# Minibinder design notes: a DUF2059 domain-containing protein from Bacteroidales

The target is a DUF2059 domain-containing protein, a family named for a domain of unknown function. The chosen site is a broad, mostly helical surface rich in leucine, isoleucine, valine, methionine and phenylalanine, with polar and charged residues such as Ser49, Gln56, Asp87, Lys98 and Lys143 scattered among them. The chemical problem is to cover the greasy area closely while giving each polar group an acceptable neighbour.

The starting binder is a 67-residue minibinder. Its long helix 1 and shorter helix 2 both lie against the target, joined by a glycine-rich loop. Every structure and outcome on this page is a prediction model's reading of the interface, not a laboratory measurement.

Target sequence: MKKIMIMVVLTLFVWVGTKAQTTAPATQPSKEYVETLKKMMQISGADLSFKMVIPQLFAAIKQQLPNIPATDLDAMQKEIEGTALDDLVTLLAPVYEKQLTKADLEEIIKFYETPIGKKLAATQPMIMSMQVAQQWGSYIALKVQKMLQDKSLLPMQ

Starting binder sequence: MKKEKKEKKLEKVIKILARILLKHLFKIIIFFFAGGGPFGDEVVEELFSFLPKIIEKIIKKLIKIIS

## 1. Gly36→Val

Upon Gly36→Val, the complex with the target was predicted to form far less readily, so the starting binder remained the working design. Gly36 sat in the loop after helix 1, only grazing target Gln124. With valine, the model no longer settled on a confident placement, so no new contacts could be read. A likely reason is bulk: valine adds a branched side chain where glycine had none.

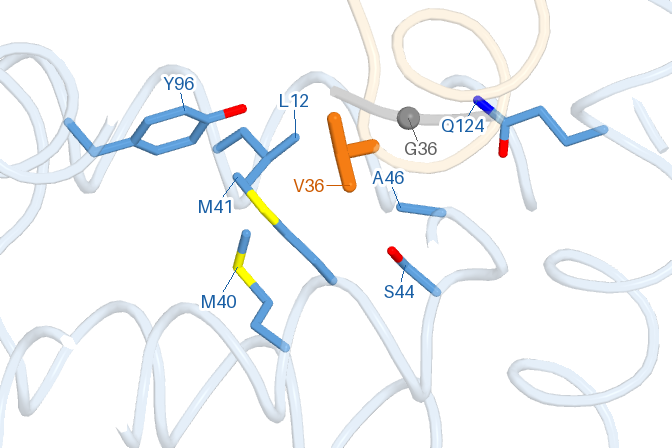
Close-up of Gly36→Val near target residues Ser44, Ala46, Tyr96 and Gln124, with the old side chain in gray, the new one in orange and the target's residues in blue. Only one of the repeated predictions is pictured each time, with dashes for its possible hydrogen bonds; a bond that most other predictions lack is treated as absent in the text.

## 2. Phe31→Arg

In the Phe31→Arg mutant, predicted recognition of the target was much poorer, and the working design did not change. Phe31, near the end of helix 1, had packed against target Ser49, Pro125 and Ser129. Arginine left the model without a dependable pose. The substitution removed an aromatic ring and brought in a positive charge, which probably suited this largely apolar pocket badly.

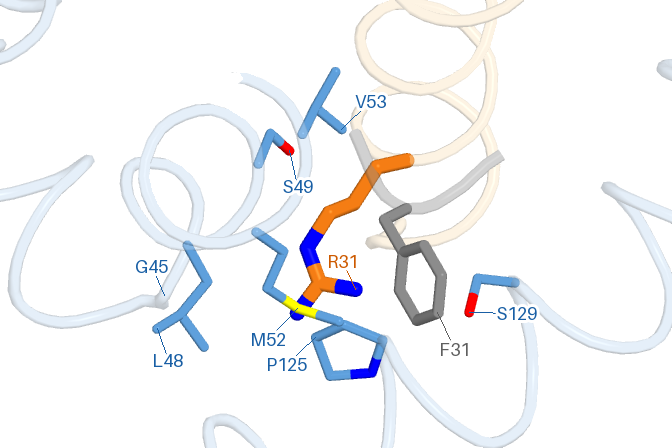
Close-up of Phe31→Arg beside target residues Leu48, Ser49, Met52, Val53, Pro125 and Ser129.

## 3. Lys27→Tyr and Phe39→Met

The paired Lys27→Tyr and Phe39→Met substitutions were predicted to compromise affinity for the target, and they were not kept. Lys27, on helix 1, had rested on target Val53 and hydrogen-bonded to Gln56; Phe39, in the loop, had packed against Trp136. Neither replacement could be placed with confidence. Losing the lysine's charge or the phenylalanine's ring may have mattered, but the pair does not show which.

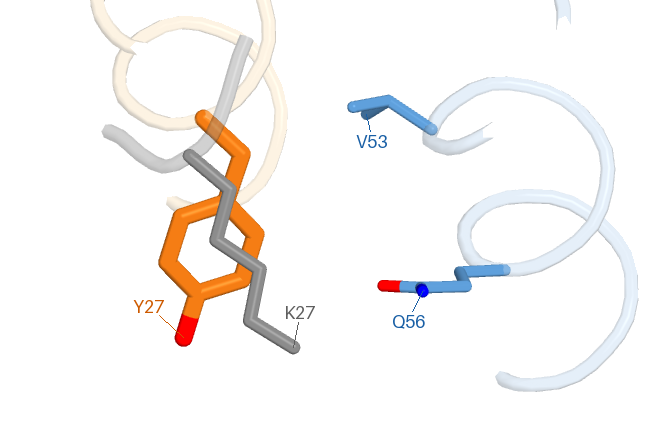
Close-up of Lys27→Tyr beside target residues Val53 and Gln56.

## 4. Ile30→Val and Phe50→Tyr

Upon Ile30→Val together with Phe50→Tyr, the complex was predicted to form far less readily, leaving the working design as it was. Ile30, on helix 1, had filled a spot beside target Ser129, Val132 and Ala133. Phe50, on helix 2, had packed against the target's own Phe50, Asp87, Leu88 and Leu91. The model found no trustworthy arrangement for the mutant. Valine is slightly smaller and tyrosine adds a polar hydroxyl; either could have hurt, and the two were not separated.

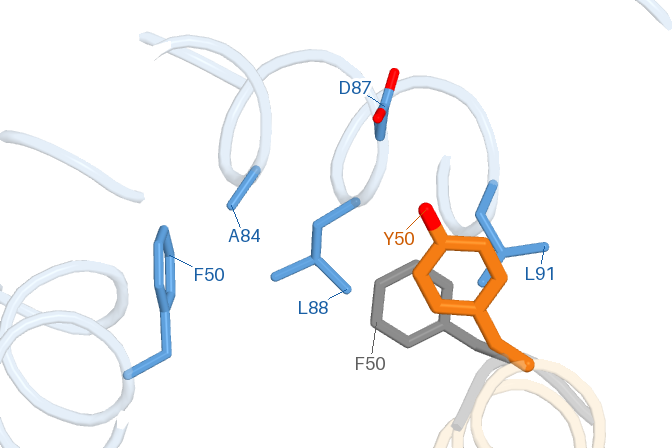
Close-up of Phe50→Tyr beside target residues Phe50, Ala84, Asp87, Leu88 and Leu91.

## 5. Ala34→Ser

In the Ala34→Ser mutant, predicted recognition of the target was poorer, and alanine stayed. Ala34, at the end of helix 1, had packed against target Pro125, Met128 and Ser129, while its backbone hydrogen-bonded to Gln124. With serine, the interface could no longer be modelled confidently. Serine is only a little larger but is polar, which may have been unwelcome in so close a contact.

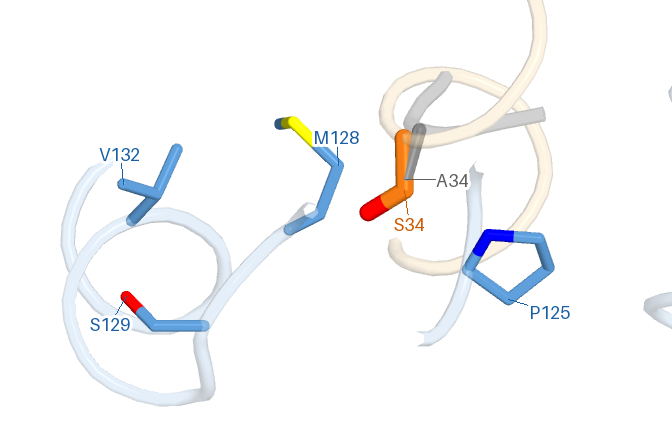
Close-up of Ala34→Ser beside target residues Pro125, Met128, Ser129 and Val132.

## 6. Glu46→Ser and Phe48→Ser

The combined Glu46→Ser and Phe48→Ser substitutions were predicted to compromise affinity for the target, so neither was carried forward. Both positions are on helix 2. Glu46 had lain along target Leu92 and Val95, and Phe48 had covered Lys143 and Val144. Neither serine had a reliable position. Two longer side chains had become short, polar ones, so lost coverage is a reasonable inference, though the loss cannot be divided between them.

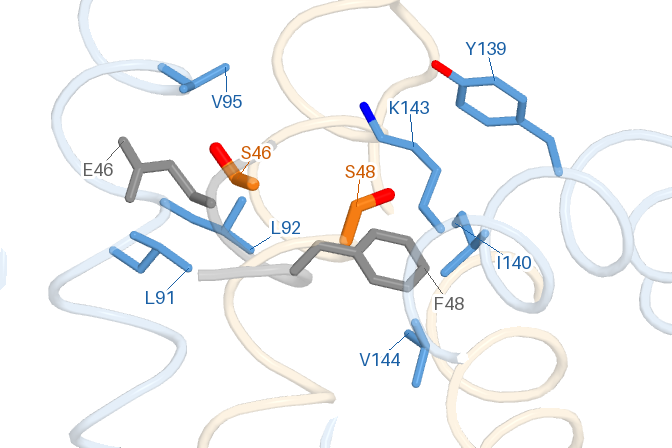
Close-up of Phe48→Ser and Glu46→Ser beside target residues Leu91, Leu92, Val95, Lys143 and Val144.

## 7. Leu22→Gln and His24→Tyr

Upon Leu22→Gln with His24→Tyr, the complex was predicted to form more readily, and this mutant became the working design. Both residues are on helix 1. Leu22 had touched target Val144, Gln145 and Leu148; Gln22 kept only Leu148. His24 had packed against Val53, Gln56 and Leu57; Tyr24 held all three and added Ala60. The larger aromatic side chain offers a plausible reason for the gain, but the substitutions were not tested apart.

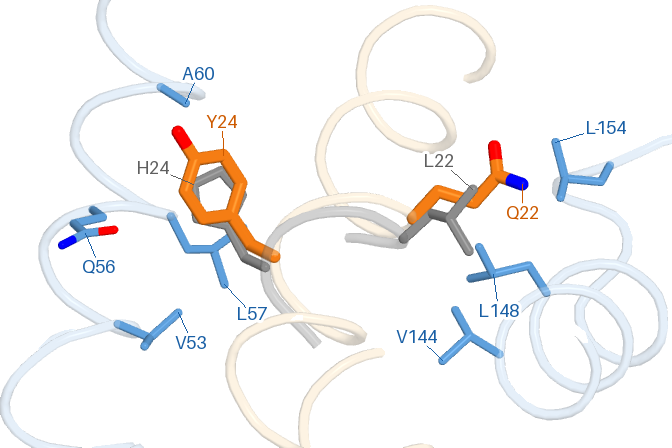
Close-up of His24→Tyr and Leu22→Gln beside target residues Val53, Gln56, Leu57, Ala60, Val144 and Leu148.

## 8. Glu46→Lys

In the Glu46→Lys mutant, predicted recognition of the target was better than in the working design, which it replaced. By this stage Glu46, on helix 2, packed against target Leu92 alone. Lys46 lay across Leu91, Leu92 and Val95. The likely benefit came from lysine's longer hydrocarbon chain, which can cover apolar neighbours while its charged end stays near water. That also fits the poorer result when serine, a much shorter residue, was tried here alongside Phe48→Ser.

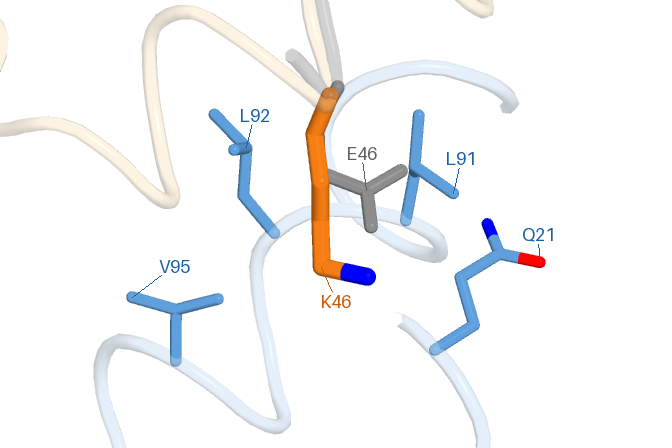
Close-up of Glu46→Lys beside target residues Leu91, Leu92 and Val95.

## 9. Ala34→Tyr

The Ala34→Tyr substitution was predicted to compromise affinity for the target severely, and the working design kept its alanine. Ala34 still packed against target Pro125, Met128 and Ser129. Tyrosine left the model with no pose it could support. The probable problem was size, since a large ring had to go where a single methyl group had fitted. With the earlier serine result, this suggests a spot that tolerates little beyond alanine.

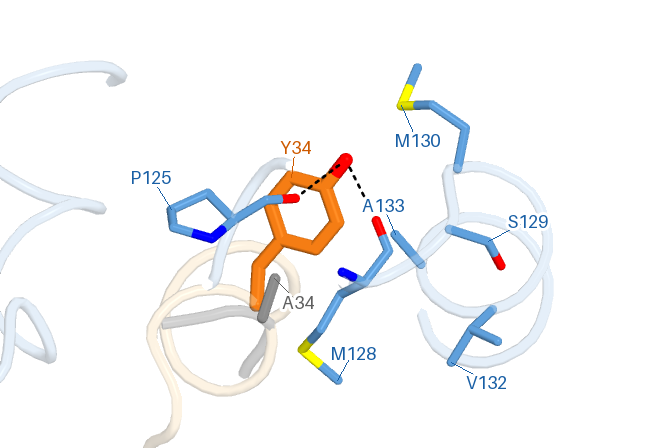
Close-up of Ala34→Tyr beside target residues Pro125, Met128, Ser129, Val132 and Ala133.

## 10. Ile28→Phe and Val44→Glu

Upon Ile28→Phe and Val44→Glu, the complex was predicted to form more readily, and the mutant became the new working design. Ile28, on helix 1, had packed against target Val53 alone. Phe28 reached Ser49, Phe50, Val53 and Ile54, and its backbone hydrogen-bonded to Ser49. On helix 2, Val44 had touched Tyr139 and Lys143; Glu44 hydrogen-bonded to Tyr139 and formed a salt bridge with Lys143. Wider aromatic packing and paired opposite charges both plausibly helped, in proportions the pair leaves unknown.

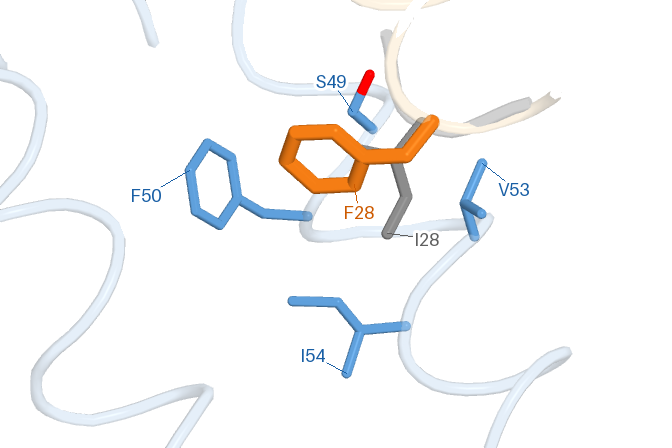
Close-up of Ile28→Phe beside target residues Ser49, Phe50, Val53 and Ile54.

## 11. Gly35→His and Phe39→Val

In the Gly35→His and Phe39→Val mutant, predicted recognition of the target was much poorer, and the working design stood. Gly35, at the end of helix 1, had lain lightly against target residues including Ala46 and Gln124; His35 made no lasting contact. Phe39, in the loop, had no steady partner, whereas Val39 packed against Val95 and Gln99. The binder also shifted, and Ile16 and Ala18 lost their contacts with Leu65 and Leu153. Histidine's bulk in place of glycine may have forced the move, though the pairing leaves this open.

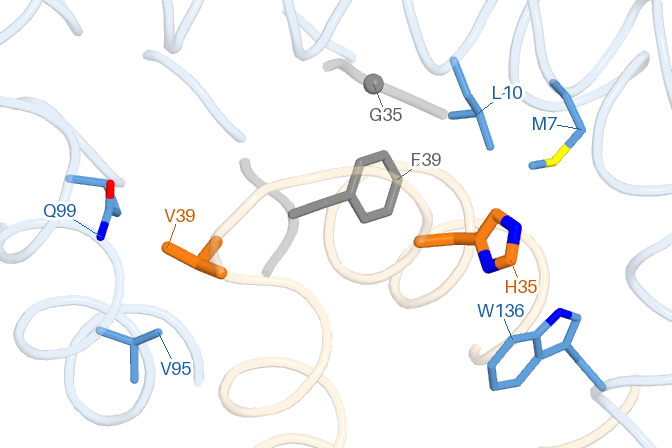
Close-up of Gly35→His and Phe39→Val, with the old binder laid onto the new pose, near target residues Val95, Gln99 and Trp136.

## 12. Phe33→Glu and Leu51→Trp

The Phe33→Glu and Leu51→Trp substitutions were together predicted to compromise affinity for the target severely, and both were dropped. Phe33, on helix 1, had packed against target Val132; Glu33 touched nothing steadily. Leu51, on helix 2, had met Met147, while Trp51 turned up against Leu57 in a shifted pose. Placing a negative charge where a greasy ring had been is a likely contributor, but the tryptophan may share the blame.

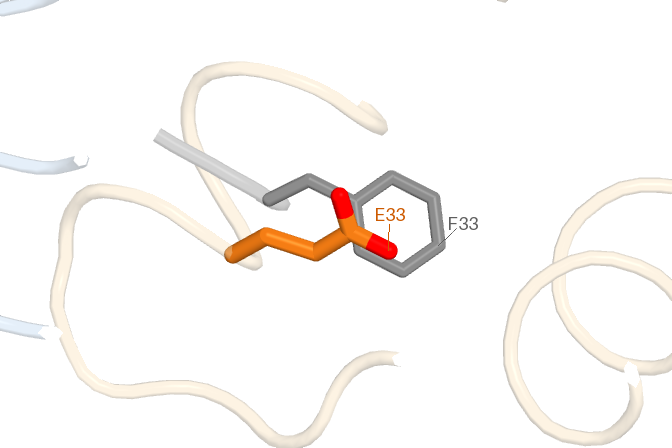
Close-up of Phe33→Glu, with the old binder laid onto the new pose and no target residue close enough to be drawn.

## 13. Leu17→Gln

Upon Leu17→Gln, the complex was predicted to form far less readily, so leucine was retained. Leu17, on helix 1, had only a light contact with target Ile61, and the glutamine version gave no placement worth interpreting. Exchanging an apolar side chain for a polar one beside isoleucine is unfavourable in principle. Even so, so slight a contact does not explain so large a loss.

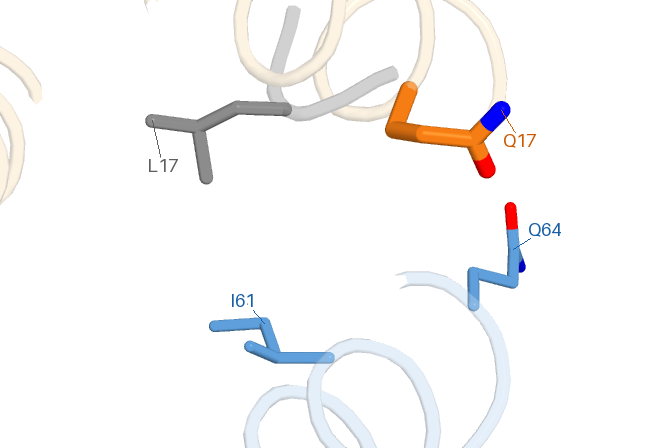
Close-up of Leu17→Gln, with the variant laid onto the earlier design's pose, beside target residues Ile61 and Gln64.

## 14. Lys9→Leu and Gly35→His

In the Lys9→Leu and Gly35→His mutant, predicted recognition of the target was much poorer, and the working design was unchanged. Lys9, early in helix 1, had no steady partner; Leu9 gained packing against target Leu65. His35 left its former surroundings for Tyr112, and the whole binder shifted. As in the other mutant carrying His35, Ile16 lost Leu65 and Ala18 lost Leu153. That recurrence points towards histidine's bulk, without proving it.

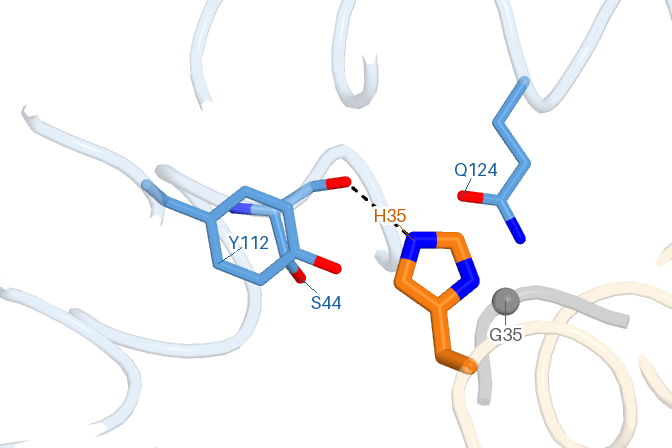
Close-up of Gly35→His, with the old binder laid onto the new pose, near target residues Ser44, Tyr112 and Gln124.

## 15. Ile30→Pro and Pro38→Phe

The Ile30→Pro and Pro38→Phe substitutions were jointly predicted to compromise affinity for the target severely, and neither was adopted. Ile30 had packed against target Ser129, Val132 and Ala133; Pro30 met only Trp136. In the loop, Phe38 kept Pro38's contact with Tyr96, added Leu100 and gained a backbone hydrogen bond to Tyr96. Proline commonly disrupts helices, so its place within helix 1 is the likelier source of trouble, though the pair does not settle it.

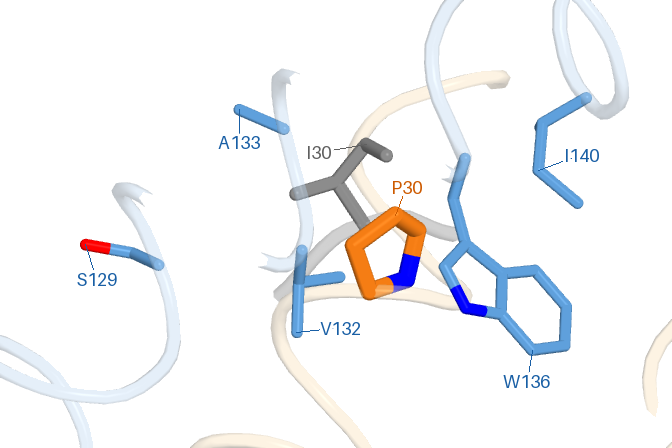
Close-up of Ile30→Pro beside target residues Ser129, Val132, Ala133, Trp136 and Ile140.

## 16. Phe31→Leu and Glu44→Ala

Upon Phe31→Leu with Glu44→Ala, the complex was predicted to form far less readily, and the working design was kept. Phe31 had packed against target Leu48, Met52, Val53, Met126 and Ser129; Leu31 kept Leu48 and Met52, gained Ser49 and lost the rest. Ala44 gave up both the hydrogen bond to Tyr139 and the salt bridge with Lys143. The pose shifted as well. A smaller side chain and a lost charge pair are both credible causes, not separated here.

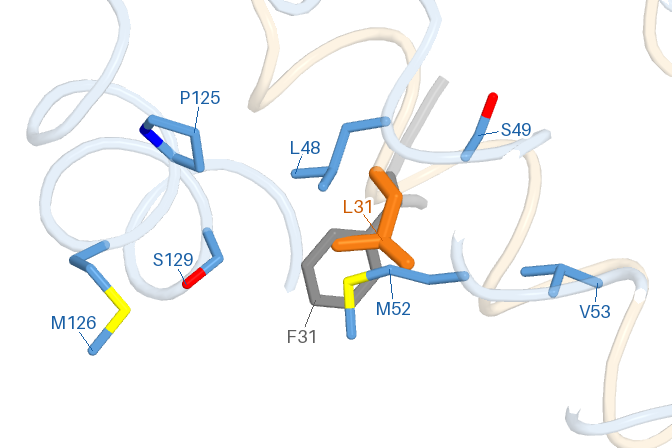
Close-up of Phe31→Leu beside target residues Leu48, Ser49, Met52, Val53, Met126 and Ser129.

## Final design

The best design overall was the mutant that added Ile28→Phe and Val44→Glu to the earlier Leu22→Gln, His24→Tyr and Glu46→Lys. It was predicted to be far better than the starting binder, with a confidently modelled interface.

Final binder sequence: MKKEKKEKKLEKVIKILARILQKYLFKFIIFFFAGGGPFGDEVEEKLFSFLPKIIEKIIKKLIKIIS

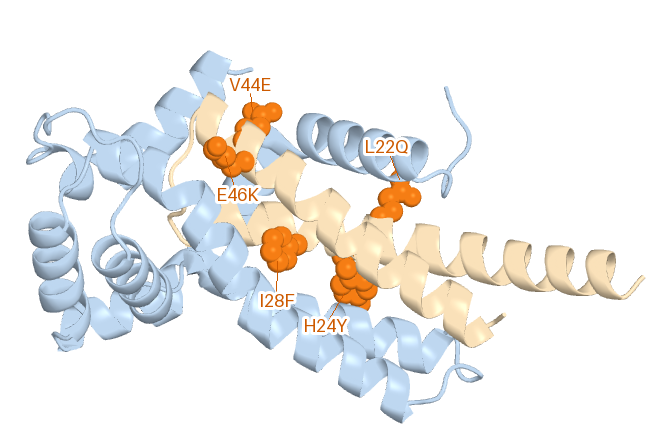
The whole final complex, with the target in pale blue, the binder in pale orange and the side chains that differ from the start shown as orange spheres.

## What this target wants from a binder

The predictions favor a helix 1 that presents a continuous apolar and aromatic face. Tyr24 and Phe28 cover the target around Val53, and both arrived in mutants that were predicted to improve, though each came with a partner. Phe31 appears to need its aromatic ring: arginine alone was much worse, and leucine fared badly alongside Glu44→Ala. Ile30 is best left as isoleucine, since valine and proline both appeared in much poorer pairs. Leu17 should stay apolar, although its contacts do not say why it matters so much.

The end of helix 1 and the loop call for small residues. Ala34 tolerated neither serine nor tyrosine, and valine at Gly36 was strongly disfavoured. Histidine at Gly35 featured in two much poorer mutants, so glycine is the safer choice there.

On helix 2, position 46 favors a long side chain that can lie over Leu91, Leu92 and Val95, with lysine the clearest single gain. Glutamate at position 44 suits target Tyr139 and Lys143, though its separate contribution is unproven. Phe48 and Phe50 are prudent to keep, because the pairs that changed them did worse.

The substitutions to avoid, then, are bulk at the tight end of helix 1, charge in place of its buried aromatics, and proline within the helix. Polar groups look most useful where the target offers a matching partner.